User: How can a nanobody grip a surface where hydrophobic strand residues lie among lysines, acidic groups and loops? The target is a TonB C-terminal domain-containing protein from a Flavobacteriales bacterium.

Target sequence: MNKLIITLFLIVPLVGLSQSSEELKFDELFTQLDTMPTYVDGEEALLQFFNENSSMKFIKKKKYGSLVSINFIVSKEGKVYEPKVLVSTTKEKGEEVKRLILLTHWEPGIRKGKKVNVSHNLVVNVE

Starting nanobody: QVQLVESGGGLVQPGGSLRLSCAASGFTSRVLFMGWFRQDPGKEREFVAALSESGDITAYADSVKGRFTISRDNAKNTLYLQMNNPKPEDTAVYYCARFVQRRVGGSPRVYDYWGQGTQVTVSS

Advisor: It has to cover the nonpolar patches while finding partners for any polar groups it buries. All structures and outcomes here are computed, not measured. Numbering runs sequentially along each chain, with no antibody scheme. Each candidate is compared with the parent sequence, the best design up to that point.

User: The binder's A50, in CDR2, rests against target V87. Is A50L predicted to be the better binder?

Advisor: No, it is predicted to be far worse. The candidate has no reliable docked arrangement, so its contacts are unknown. Alanine's methyl group probably fills the space beside V87 already, leaving no room for leucine.

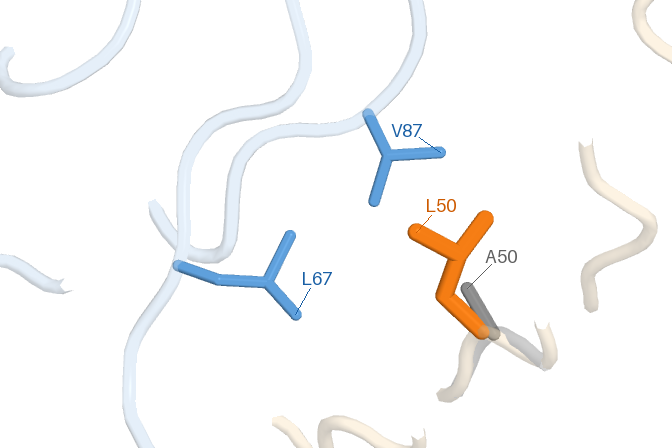
A50L laid onto the parent's pose near target L67 and V87, with the old side chain gray, the new one orange and target residues blue. In every panel, a dashed line is a polar contact in that particular model; the text goes by what most predictions agree on, which may be fewer bonds.

User: In CDR3, F99 lies against target L86 and V87. How would you characterise the impact of F99M on the bound state?

Advisor: Its predicted stability is about the same, and the parent sequence stays. The pose shifts, and methionine only grazes L86. The thinner contact doesn't explain the even result, though it suggests that the aromatic ring is dispensable.

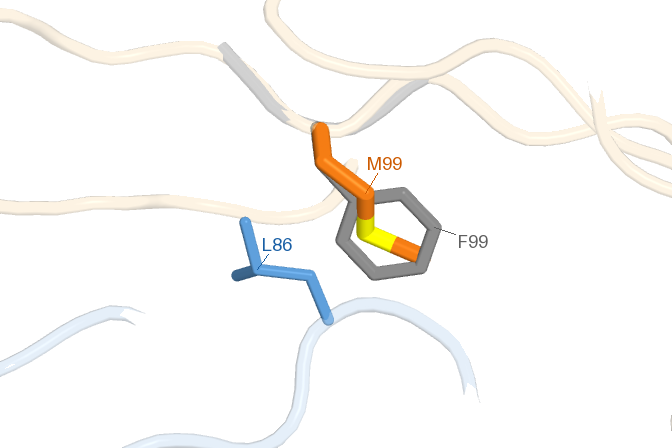
F99M beside target L86, with the old binder laid onto the new pose.

User: V110, also in CDR3, touches target N71 and L86, and its backbone hydrogen-bonds to K84. Does V110Y outperform the parent sequence?

Advisor: No, it is predicted to underperform badly. No trustworthy pose emerges. A compact valine seems to suit this spot on the strands, whereas tyrosine's ring may push the loop away from K84.

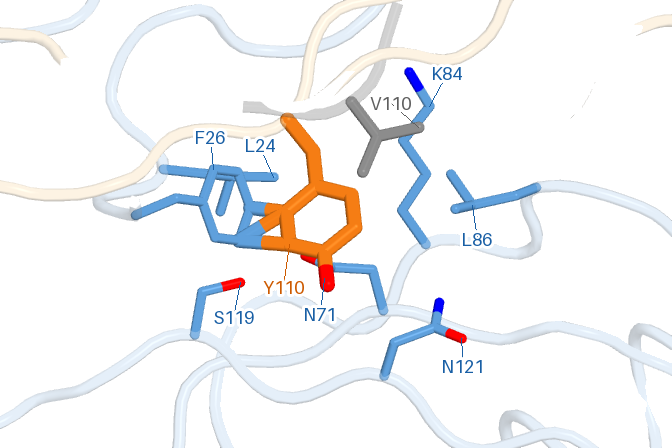
V110Y among target L24, F26, N71, K84, L86, S119 and N121.

User: CDR2's A59 meets target L67. Is A59T expected to bind better?

Advisor: No, it is predicted to be worse, and its placement on the target is uncertain. Threonine adds a branch and a hydroxyl beside a leucine, so either crowding or polarity could be responsible.

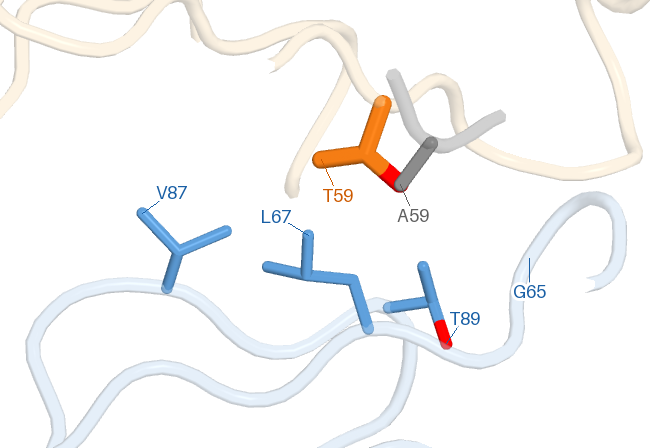
A59T near target G65, L67, V87 and T89.

User: What does A59L, a purely nonpolar replacement for that alanine next to L67, do to the bound state?

Advisor: It is strongly destabilised in the prediction, again without a dependable pose. Since leucine is larger than threonine and fares worse, size is the likelier problem for both. Alanine stays.

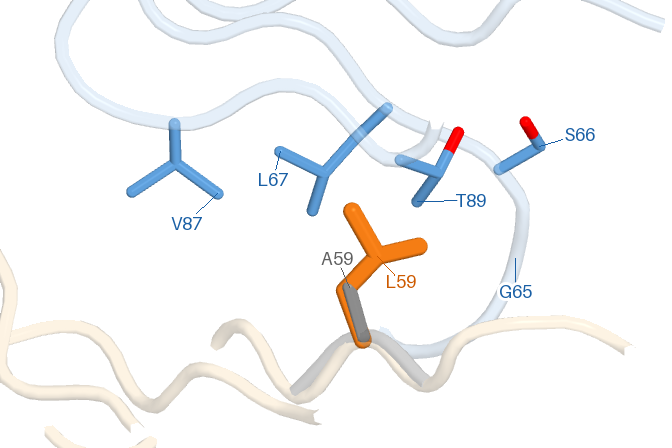
A59L laid onto the parent's pose near target G65, S66, L67, V87 and T89.

User: P108 in CDR3 sits against L29 and T31 in a target loop. Does P108Q outperform the parent sequence?

Advisor: Yes, by a large predicted margin, and it becomes the parent sequence. Glutamine touches only T31, and the binder's L32 loses contact with target L86, so the contacts don't account for the gain. Removing proline may help by relaxing the backbone and freeing an amide NH.

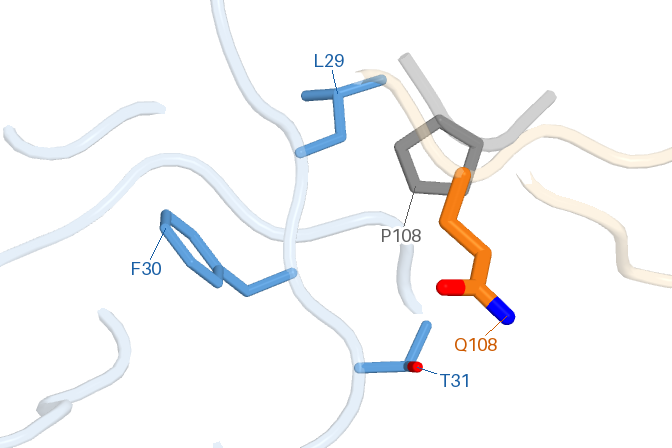
P108Q beside target L29, F30 and T31.

User: With that glutamine now against target T31, is Q108D predicted to be the better binder?

Advisor: Yes, it is predicted to be better, and it is carried forward. D108 stays against T31, hydrogen-bonds to both its side chain and its backbone, and forms a backbone-to-backbone bond with L29. The binder's R103 also gains a bond to the L29 backbone. Aspartate's short side chain probably holds its hydrogen-bond acceptors just where this loop offers donors.

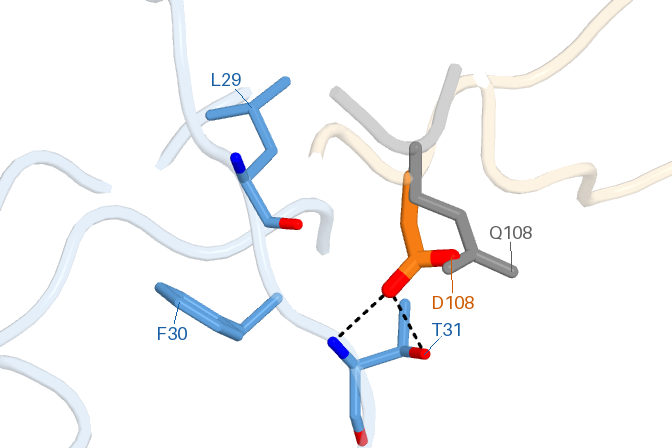
Q108D beside target L29, F30 and T31.

User: D56 in CDR2 only brushes target K63. How does D56W affect the bound state?

Advisor: It is predicted to be greatly destabilised. Tryptophan finds no lasting partner. The binder's T58 trades its backbone bond with K63 for one with K62 and leaves target Y64, which binder Y60 and K65 now touch. Binder F33 also loses target V123. The bulky, uncharged ring appears to upset how CDR2 lines up with this lysine-rich loop.

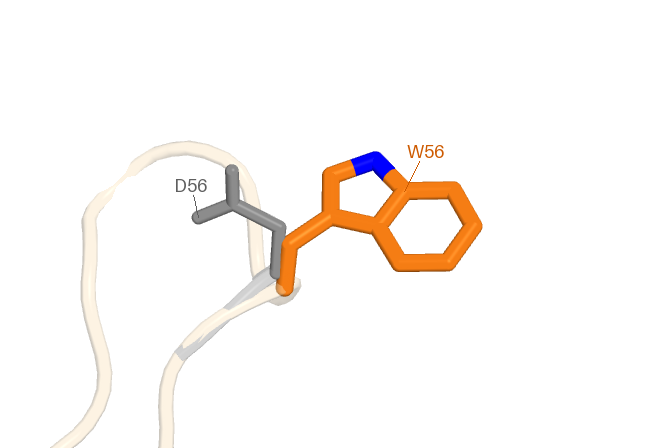
D56W with the old binder laid onto the new pose, and no target residue close enough to be drawn.

User: Y111 in CDR3 makes glancing contact with target K84. Does Y111M outperform the parent sequence?

Advisor: No, its predicted binding is far poorer. Methionine makes no consistent target contact. Binder T58 loses its hold on K63 and Y64, binder Y60 and K65 meet Y64 instead, and F99 comes off V87. Such distant effects suggest that the tyrosine supports the shape of CDR3 and, through it, the whole pose.

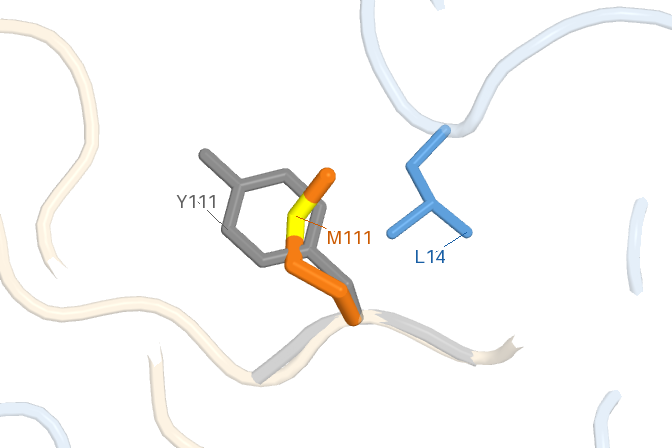
Y111M near target L14, with the old binder laid onto the new pose.

User: D56E keeps the negative charge of the aspartate that skims target K63. Is it predicted to bind better?

Advisor: No, it is predicted to be worse. Glutamate holds no persistent contact with the target. Taken with the tryptophan result, this implies that charge alone is insufficient and that aspartate's short side chain matters, perhaps for the shape of CDR2.

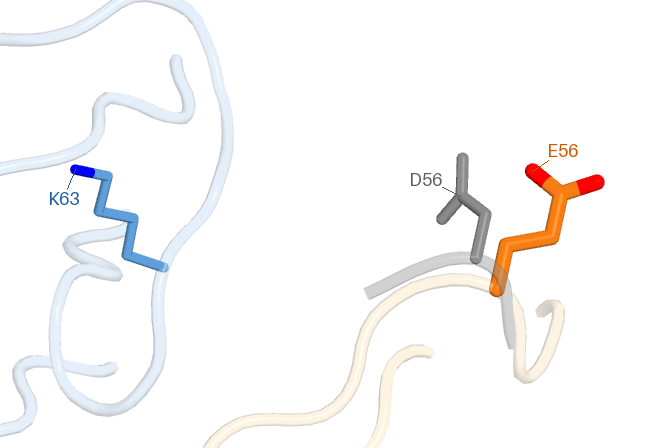
D56E near target K63.

User: In the parent sequence, CDR2's I57 lies loosely against target K61, K62, K63, L67 and V123. What is the impact of I57F on the bound state?

Advisor: It is predicted to be stabilised, and this candidate becomes the parent sequence. Phenylalanine settles against K61, L67 and V123, while binder L32 gains contact with target N121. The ring likely fills space that isoleucine leaves open, between nonpolar side chains and the hydrocarbon stem of a lysine.

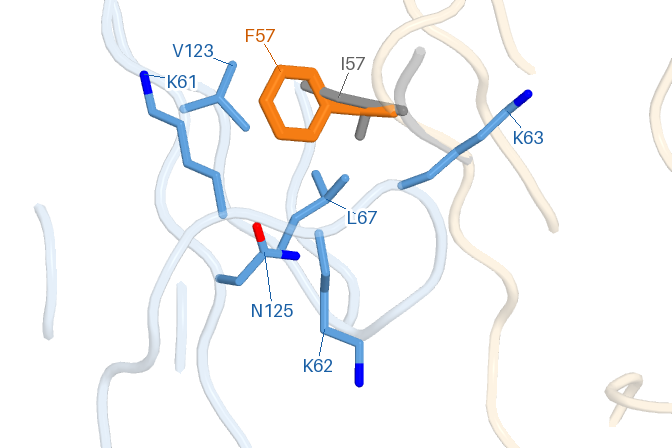
I57F among target K61, K62, K63, L67, V123 and N125, with the old binder laid onto the new pose.

User: R103 in CDR3 hydrogen-bonds to the backbone of target L29 and leans on F30. Does R103E outperform the parent sequence?

Advisor: No, it is predicted to fall far short. Glutamate keeps no regular target contact, and the bonds from binder D108 to the T31 backbone and from binder R109 to the F26 backbone disappear. A carboxylate cannot donate a hydrogen bond as arginine does, and it may be repelled by this loop's D27 and E28.

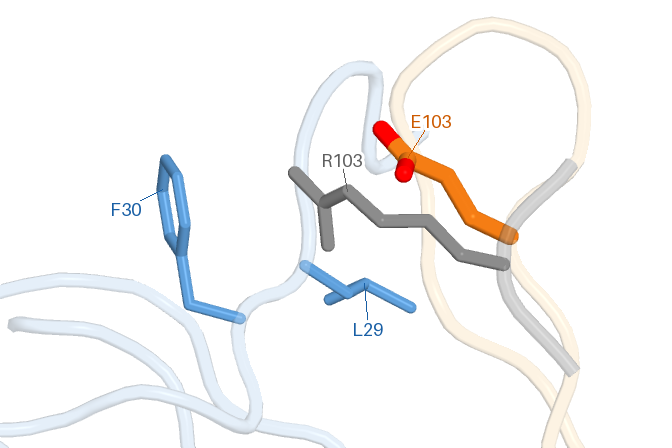
R103E near target L29 and F30.

User: Is R103F, which puts a ring in that arginine's place beside L29 and F30, predicted to be the better binder?

Advisor: No, it is predicted to be much worse. Phenylalanine touches L29, but arginine's hydrogen bond and F30 contact are gone, as is D108's bond to the T31 backbone. Both replacements remove a positively charged donor, which probably helps organise the neighbouring bonds.

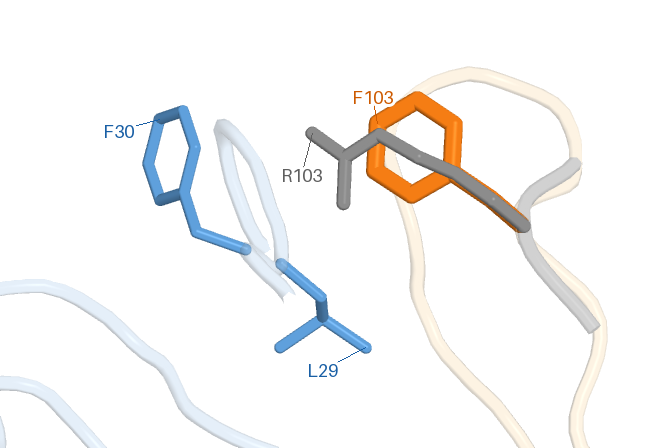
R103F near target L29 and F30.

User: CDR2's T58 now pairs its backbone with those of target K63 and G65, and rests on Y64. How would you characterise the impact of T58W?

Advisor: The modelled bound state is sharply destabilised. Tryptophan lies against K63 and Y64, but the backbone pairing is lost. Binder L32, F33 and F57 also part from target N121, V123 and K61, respectively. Threonine favors an extended backbone, and the much larger ring may pry the chains apart.

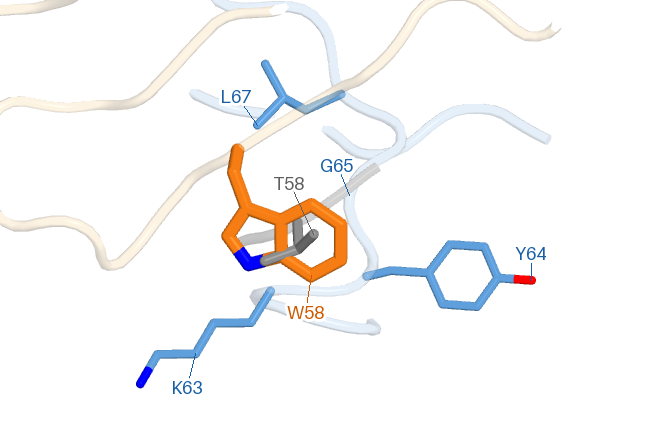
T58W near target K63, Y64, G65 and L67.

User: F33 in CDR1 nestles among target L67, S69, V87 and V123. Does F33Y outperform the parent sequence?

Advisor: No, it is predicted to underperform severely, with no credible docking geometry. The only addition is a hydroxyl, which presumably finds neither room nor a suitable partner in this mostly nonpolar patch.

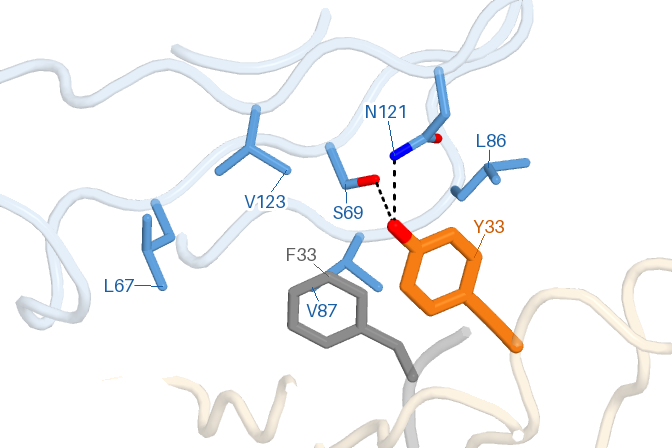
F33Y among target L67, S69, L86, V87, N121 and V123.

User: Binder F57 contacts target K61, L67 and V123. Is F57A predicted to bind better?

Advisor: No, it is predicted to be far worse. Alanine retains just a faint contact with L67. Phenylalanine ranks above both isoleucine and alanine, consistent with a space that rewards being filled.

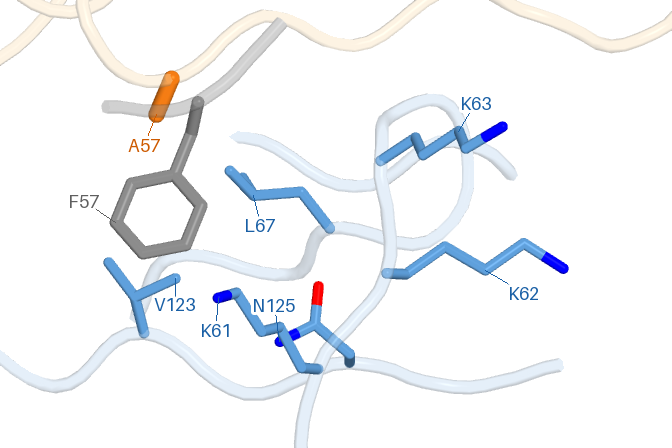
F57A among target K61, K62, K63, L67, V123 and N125.

User: Which design comes out best overall?

Advisor: The one carrying I57F/P108D, with position 108 changed by way of glutamine. It is predicted to bind far better than the starting nanobody, and its modelled interface is confident.

Final sequence: QVQLVESGGGLVQPGGSLRLSCAASGFTSRVLFMGWFRQDPGKEREFVAALSESGDFTAYADSVKGRFTISRDNAKNTLYLQMNNPKPEDTAVYYCARFVQRRVGGSDRVYDYWGQGTQVTVSS

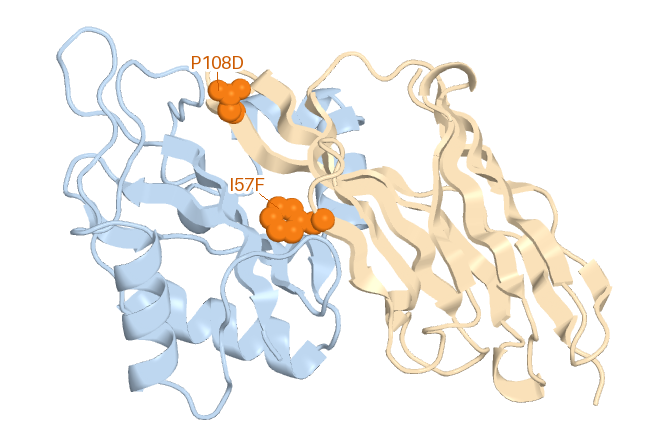
The final complex, with the target pale blue, the binder pale orange and the side chains changed by I57F/P108D as orange spheres.

User: What does this target want from a binder?

Advisor: The predictions favor nonpolar side chains of closely matched size over the target's strands. That means phenylalanine at binder positions 33 and 57, around target L67 and V123, alanine at 50 and 59, against V87 and L67, and a compact valine at 110, beside L86. Position 99 accepts phenylalanine or methionine.

At the target's loops they favor hydrogen bonding, much of it to backbone: binder D108 and R103 engage the stretch from L29 to T31, and T58 pairs with K63 and G65. Binder E44, R109 and D112 form modelled salt bridges with target K91, E82 and K84, though no replacement tests their worth.

The predictions argue against added bulk at binder positions 50, 58, 59 and 110, a hydroxyl on F33, a small residue at 57, proline at 108 and loss of arginine at 103. They also favor keeping D56 and Y111, which seem to matter despite hardly touching the target.